Designing a nanobody against the phosphocarrier protein HPr

A binder at this site on the phosphocarrier protein HPr from Planctomycetota faced a mixed chemical problem. Exposed leucine and isoleucine side chains on helices offered a nonpolar surface to bury, but acidic and basic residues lay close by, and covering those without supplying partners costs hydration energy.

Target sequence: MAENSLTRVVTVNNSQGLHARPAHALVNLTSQYDCDIEIIRDGEAVDGKSILAILTLGAEQGIQLTLRATGRDADDALEALEEQFAKGFGENGDEAQEQESQTSG

Starting nanobody sequence: EVQLVESGGGLVQTGGSLRLSCTASGSGLSLDAMGWYRQVPGTQYELVAGITNDGRLYYEDSVKGRFTISRDNAKNTLYLQMNSLKPEDTGMYYCAGVKGRRRHDSWGQGTQVTVSS

Structure prediction before any mutation:
């Protein structure tokens, strides 16, 4: 029987890492979905719905994490999480995308 | 297996201070992180402050500069110093800890904090 566990690899883009603000936003998001979510760093998994557990990861900017979701909402949860990781949970200043990051040197 | 007991809650006026304590006990005690959650009536639990075994500190935005978390490892005791209290800080405060494999937090029974205007 095929298991509905899904995975995605994401990168921590927050300049101060996955600290309290993005960790709170992450759990606020994961708590909306009917699935089990794990966040894995270097083979060690933490509960993706526990802010306290996520803080133990010590994930600094640039660290890659594997998200694993199992359950009814797994695909939707991973899609939402991937988008939020990409934009740093709103911390990196490009949330509105009104003005691109121009590179005039 | 890990038992957490909170104390120090109570009634205080706006602008006042309280210090919450949480004593951890149990065999094989080694917590990777500890913290304080609160439940404001009508809302979900939120992590107010946390501290990891390697000393990293975390605070919820609305309490930054007013609350200070600290830990006495020799006594297995976690503290939350709460200053400049506001009525919106009213709620049940729970001590929580994470140990070992990636399981759910262990929680205490809670201590009530009520801030009067």
């Amino acid at each position: 029987m095929a298991e509905n566990s899904l995975t995605r690899v994401v990168t921590v883009n927050n300049s101060q890492g996955l600290h309290a603000r993005p960790a709170h936003a992450l759990v606020n998001l994961t708590s909306q979905y009917d699935c089990d979510i794990e966040i894995i760093r270097d083979g060690e998994a933490v509960d993706g719905k526990s802010i306290l557990a996520i803080l133990t990861l010590g994930a600094e900017q640039g660290i890659q994490l594997t998200l694993r979701a199992t359950g009814r909402d797994a695909d939707d949860a991973l899609e939402a999480l991937e988008e939020q990781f990409a934009k740093g949970f709103g911390e990196n200043g490009d949330e509105a995308q009104e003005q691109e990051s121009q590179t005039s040197g | 297996e890990v038992q957490l007991v909170e104390s120090g809650g109570g009634l205080v006026q706006t602008g006042g201070s309280l210090r919450l304590s949480c004593t951890a006990s149990g065999s094989g005690l080694s917590l990777d992180a500890m913290g304080w959650y609160r439940q404001v009536p009508g809302t979900q639990y939120e992590l107010v402050a946390g501290i990891t075994n390697d000393g990293r500190l975390y605070y919820e935005d609305s309490v930054k500069g007013r609350f200070t978390i600290s830990r006495d490892n020799a006594k297995n005791t976690l503290y939350l110093q709460m200053n400049s209290l506001k009525p919106e800080d009213t709620g049940m405060y729970y001590c929580a800890g994470v140990k070992g494999r990636r399981r759910h937090d262990s929680w205490g029974q809670g201590t009530q904090v009520t801030v009067s205007s």

Residues are numbered sequentially along each chain, without an antibody numbering scheme. All structures and effects described here were computed, and none was confirmed by experiment.

In the starting model, the nanobody's Ala33 and Val98 rested on the target's Leu52, its Leu47 covered the target's Ile51, and its Asp61 paired with the target's Arg21. Every replacement was made in the nanobody, and each design was compared with the parent sequence, meaning the best one so far.

Arg102→Leu, in CDR3, left predicted binding essentially unchanged. The arginine had only grazed the target's Asp47, and leucine found no lasting partner, so the positive charge seemed to contribute little. The replacement was not kept.

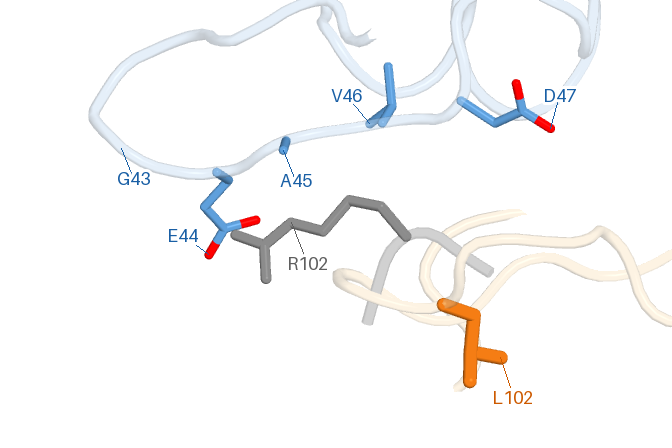
Arg102→Leu near the target's Asp47, with the old side chain gray, the new one orange and target residues blue. The close-ups each come from a single predicted structure, whose polar contacts are dashed; the description keeps to bonds found in a majority of the models.

With Gly50→Ile/Gly97→Ser, in CDR2 and CDR3, the nanobody was predicted to bind worse. Both glycines had lain at the edge of the target's Leu52, and the variant could not be placed reliably on the target. Added side chains may have crowded that leucine, though neither replacement could be blamed individually.

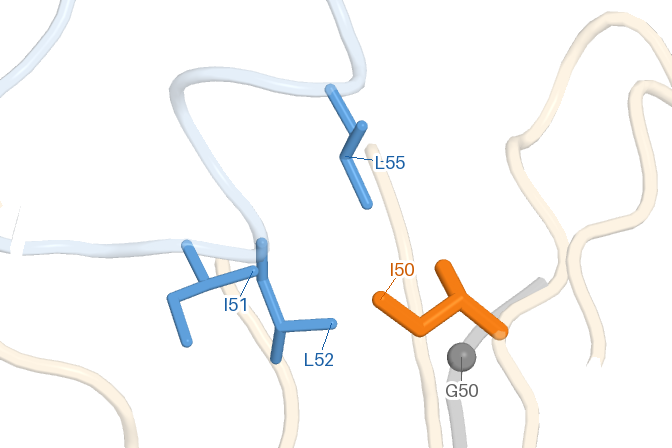
Gly50→Ile beside the target's Ile51, Leu52 and Leu55.

His104→Thr/Asp105→Glu, both in CDR3, made little difference to predicted affinity. Threonine lost the histidine's faint contact with the target's Asp47, while glutamate preserved the aspartate's hydrogen bond to the target's Ser50 and also leaned against it. Either acid apparently served, and the parent sequence stayed.

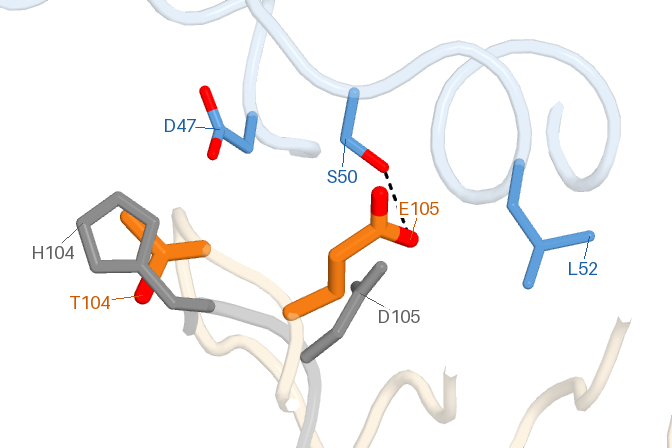
His104→Thr/Asp105→Glu with the target's Asp47, Ser50 and Leu52.

Val98→Trp, in CDR3, was computed to be unfavorable. Valine had fitted against the target's Leu52 and Ala53, whereas the tryptophan variant yielded no trustworthy complex. The broad, rigid indole may have been the wrong shape for that space.

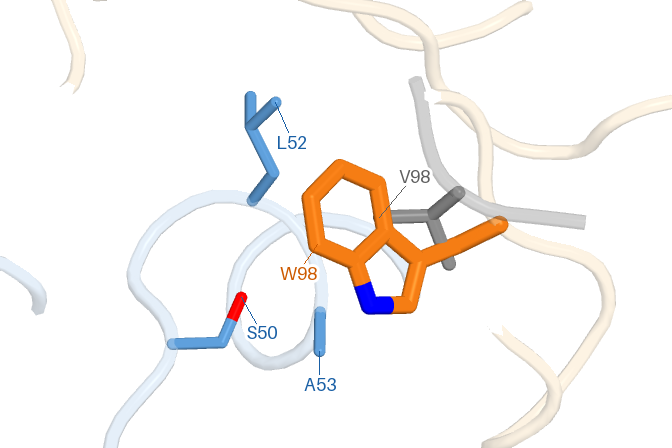
Val98→Trp next to the target's Ser50, Leu52 and Ala53.

Predicted binding was improved by Val98→Tyr/Lys99→Asn, and this design became the parent sequence. Tyrosine maintained contact with the target's Ala53 and added a hydrogen bond to the backbone of its Asp47, while neither lysine nor asparagine at 99 engaged the target consistently. The nanobody's Arg103 also settled against the target's Ala45, although its Tyr58 left the target's His19. A ring narrower than tryptophan's, tipped with a hydroxyl, plausibly suited this border between nonpolar and polar surface, but the tyrosine was not tested alone.

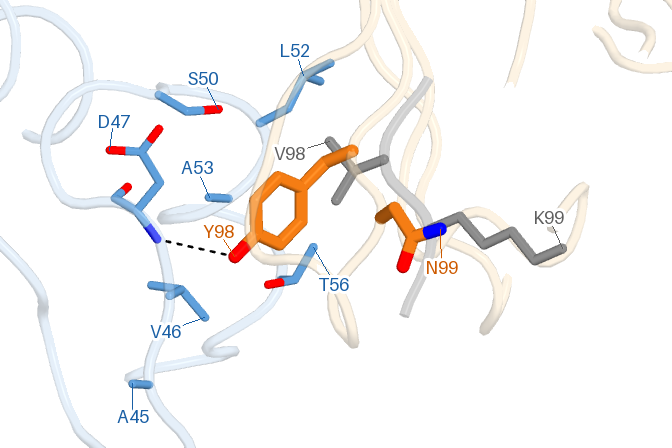
Val98→Tyr/Lys99→Asn with the target's Asp47, Leu52 and Ala53.

Arg103→His, in CDR3, was computed to be roughly neutral and was not adopted. Histidine stayed against the target's Ala45 but gave up the arginine's salt bridge to the target's Glu38. Two like-charge encounters also disappeared, between position 103 and the target's Arg68 and between the nanobody's Asp105 and the target's Asp47, so lost attraction and relieved repulsion may have cancelled.

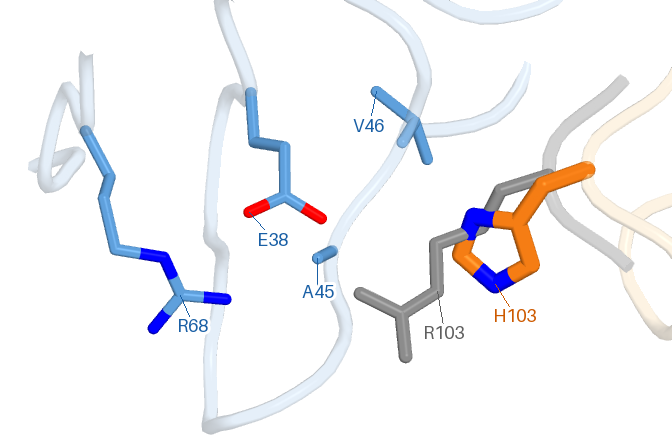
Arg103→His among the target's Glu38, Ala45 and Arg68.

Predicted affinity rose with Tyr58→Gly in CDR2, which was carried forward. The tyrosine had lain on the target's Leu55, whereas glycine merely brushed its Ala20. The contacts alone did not explain the gain, though a bulky ring may have hindered the surrounding surfaces from settling together.

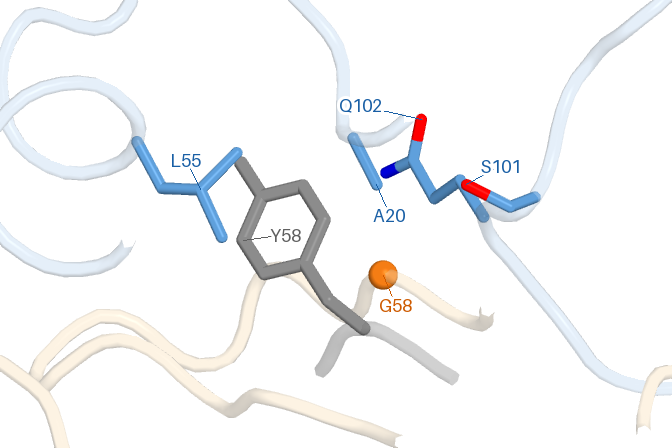
Tyr58→Gly near the target's Ala20 and Leu55.

The design carrying Gly58→Asn/Arg103→Lys was predicted to bind better and became the parent sequence. Asparagine restored contact with the target's Leu55 and hydrogen-bonded to the backbone of its Ala20. Lysine retained the arginine's salt bridge to the target's Glu38 and its contact with Ala45, but lost a hydrogen bond to that alanine's backbone. The nanobody's framework Tyr37 also came to rest on the target's Ile51. The compact amide at 58 was a plausible contributor, although the two replacements were not separated.

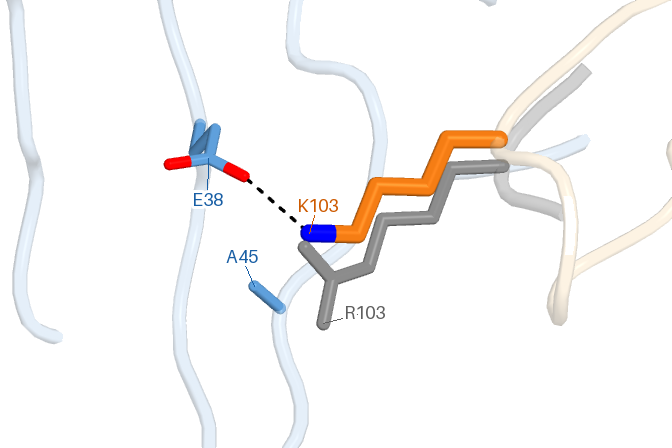
Arg103→Lys facing the target's Glu38 and Ala45.

Asn58→Leu sharply reduced predicted binding. Leucine touched the target's His19, Ala20 and Leu55, but its side chain could not reproduce the hydrogen bond to Ala20, and the nanobody's Arg56 lost its bond to the backbone of the target's Thr56. Together with the tyrosine and glycine results, this suggested that position 58 was poorly suited to hydrophobic bulk and could profit from a small polar group.

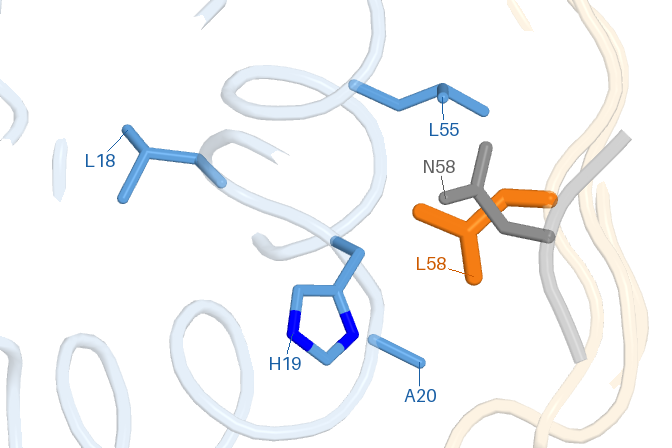
Asn58→Leu against the target's His19, Ala20 and Leu55.

Predicted affinity fell steeply with Asp32→Thr/Arg56→Ser, in CDR1 and CDR2. Position 32 skimmed the target's Thr56 both before and after. Arginine, however, had hydrogen-bonded to the backbone of the target's Leu55 and Thr56, which the short serine no longer reached. Backbone carbonyls near a helix end are good partners for arginine, making this loss the likelier cause, though it was not isolated.

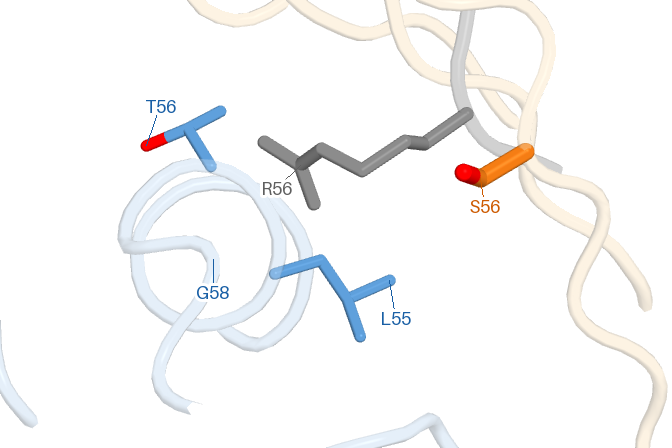
Arg56→Ser beside the target's Leu55, Thr56 and Gly58.

Asp32→Arg was computed to be unfavorable. Where aspartate had hardly met the target's Thr56, arginine formed a salt bridge with its Glu44. Meanwhile the nanobody's Tyr98 gained contact with the target's Thr56 but lost both its packing and its hydrogen bond at the target's Asp47, and the nanobody's Lys103 left the target's Ala45. The new ion pair seemed to come at the expense of a better CDR3 arrangement.

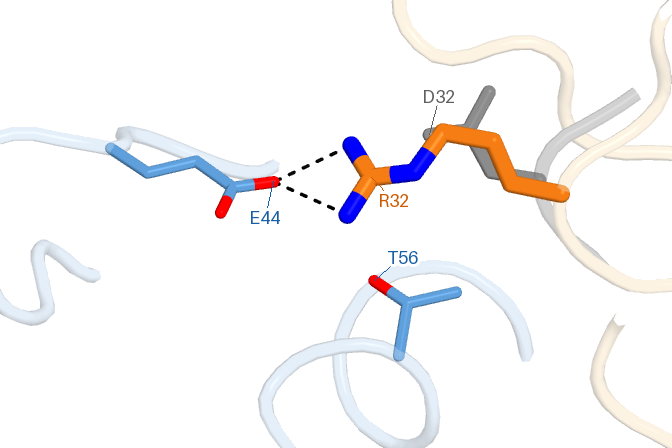
Asp32→Arg with the target's Glu44 and Thr56.

Asn53→Ser/Lys103→Arg left predicted binding about where it was, so the parent sequence remained. Position 53, in CDR2, had no persistent partner in either form. Arginine, like lysine, paired with the target's Glu38 and lay on its Ala45, but also approached its positively charged Arg68. The nanobody's Tyr37 gained a hydrogen bond to the backbone of the target's Leu52, without evident net benefit. Either basic residue appeared acceptable at 103.

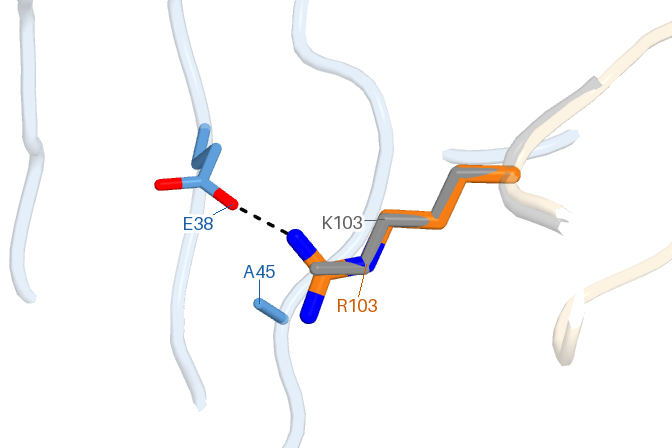
Lys103→Arg near the target's Glu38 and Ala45.

Thr52→Phe/Tyr59→His, both in CDR2, was predicted to bind worse. Threonine had rested on the target's Leu55, and phenylalanine spread over its Leu52 and Thr56 as well, while histidine lost the tyrosine's marginal contact with the target's Ala20. The nanobody's Tyr37 gained a hydrogen bond to the backbone of the target's Leu52, but its Tyr98 stopped packing against the target's Asp47 and Leu52. The added ring may have competed with Tyr98 for the same surface.

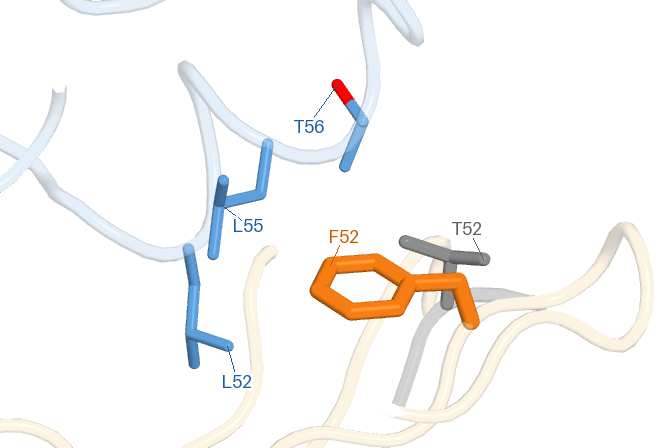
Thr52→Phe over the target's Leu52, Leu55 and Thr56.

Gly35→Arg, in CDR1, caused a large fall in predicted affinity. Glycine had sat just within reach of the target's Leu52, and with arginine no dependable binding arrangement emerged. A long, charged side chain probably had neither room nor a partner beside that leucine.

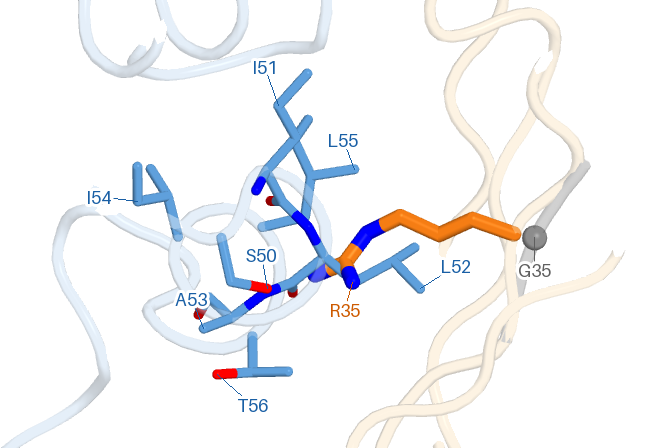
Gly35→Arg laid onto the earlier design's pose, near the target's Ile51, Leu52 and Leu55.

With Gly50→Ser, predicted binding was reduced. Glycine had no regular target contact in this parent sequence, while serine lightly touched the target's Leu52 and Leu55, and the nanobody's Thr52 lost its packing on Leu55. Even a small side chain appeared to disturb the fit, consistent with the earlier design containing isoleucine here.

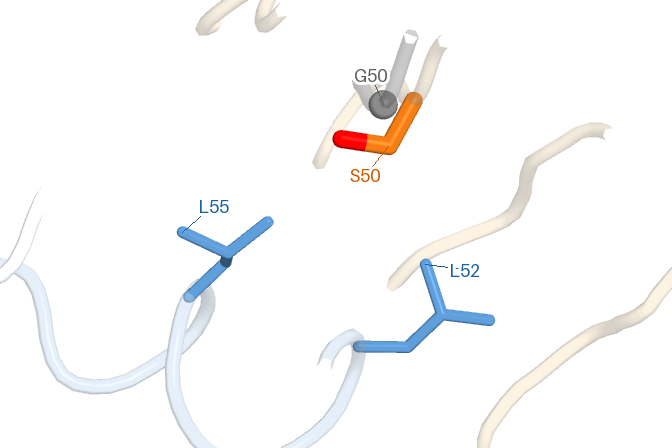
Gly50→Ser next to the target's Leu52 and Leu55.

Tyr59→Arg/Gly97→Phe was computed to be strongly unfavorable. Arginine lost the tyrosine's slight contact with the target's Ala20, and phenylalanine, like glycine, only grazed the target's Leu52. These small changes did not account for so large an effect, although both designs that replaced Gly97 had fared poorly, as had both that replaced Tyr59.

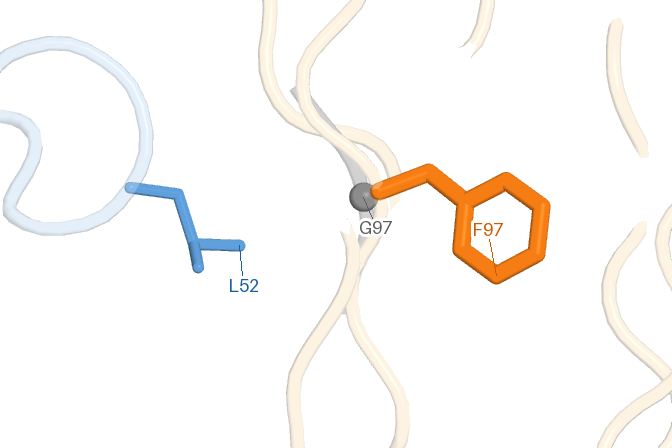
Gly97→Phe beside the target's Leu52.

The design with Asp32→Gln/Gly35→Glu, both in CDR1, was predicted to bind much worse. The original residues had lightly touched the target's Thr56 and Leu52, respectively, and the variant could not be positioned with confidence. Since both charges had now fared badly at 35, crowding or charge burial seemed likelier than a problem with the sign, though the glutamine may have contributed.

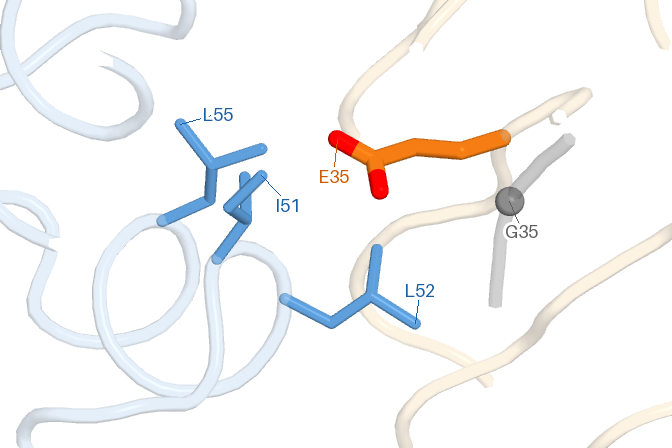
Gly35→Glu near the target's Ile51, Leu52 and Leu55.

Predicted affinity dropped heavily with Ala33→Tyr/Gly35→Asp, also in CDR1. Alanine had packed directly on the target's Leu52, with the glycine close by, and the modelled complex became too uncertain to assign new contacts. A ring and a carboxylate may have filled the space that the leucine needed, but their separate effects were unknown.

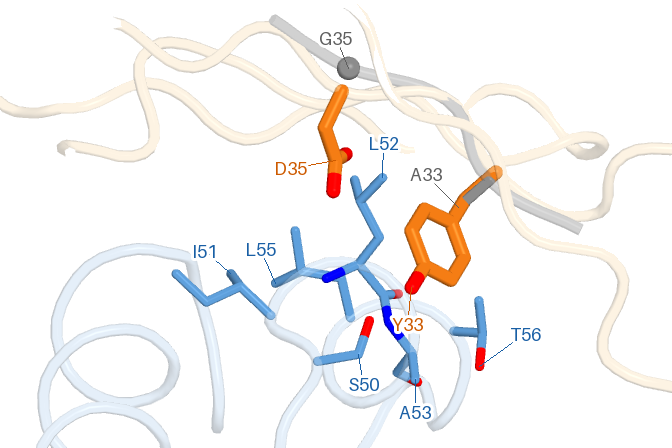
Ala33→Tyr/Gly35→Asp laid onto the earlier design's pose, around the target's Ile51, Leu52 and Leu55.

The best design overall carried Tyr58→Asn/Val98→Tyr/Lys99→Asn/Arg103→Lys relative to the start. It was predicted to bind far better than the starting nanobody, with a confidently modelled interface.

Final nanobody sequence: EVQLVESGGGLVQTGGSLRLSCTASGSGLSLDAMGWYRQVPGTQYELVAGITNDGRLNYEDSVKGRFTISRDNAKNTLYLQMNSLKPEDTGMYYCAGYNGRRKHDSWGQGTQVTVSS

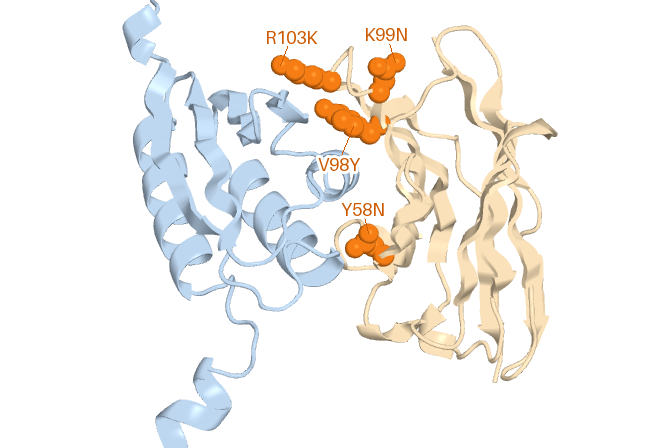
The whole final complex, with the target pale blue, the nanobody pale orange and side chains that differ from the start as orange spheres.

Overall, the predictions favored a binder that made room for the target's Ile51, Leu52 and Leu55. Small residues suited the nanobody's positions near that patch, with alanine at 33, threonine at 52 and glycine at 35, 50 and 97, while its Tyr37 and Leu47 supplied nonpolar cover. Around the patch, the preferred side chains bonded to the target's backbone: tyrosine at 98 to Asp47, asparagine at 58 to Ala20, and arginine at 56 to Leu55 and Thr56.

At the rim, the predictions accepted lysine or arginine at 103 facing the target's Glu38, with histidine also tolerated, and either acid at 105 facing its Ser50. The nanobody's Asp61 paired with the target's Arg21, and its Tyr45 and Glu46 met the target's His24, though these positions were never varied. The predictions argued against charge or bulk beside the target's Leu52, tryptophan at the nanobody's position 98, large hydrophobic residues at its position 58, and new contacts gained by displacing its Tyr98.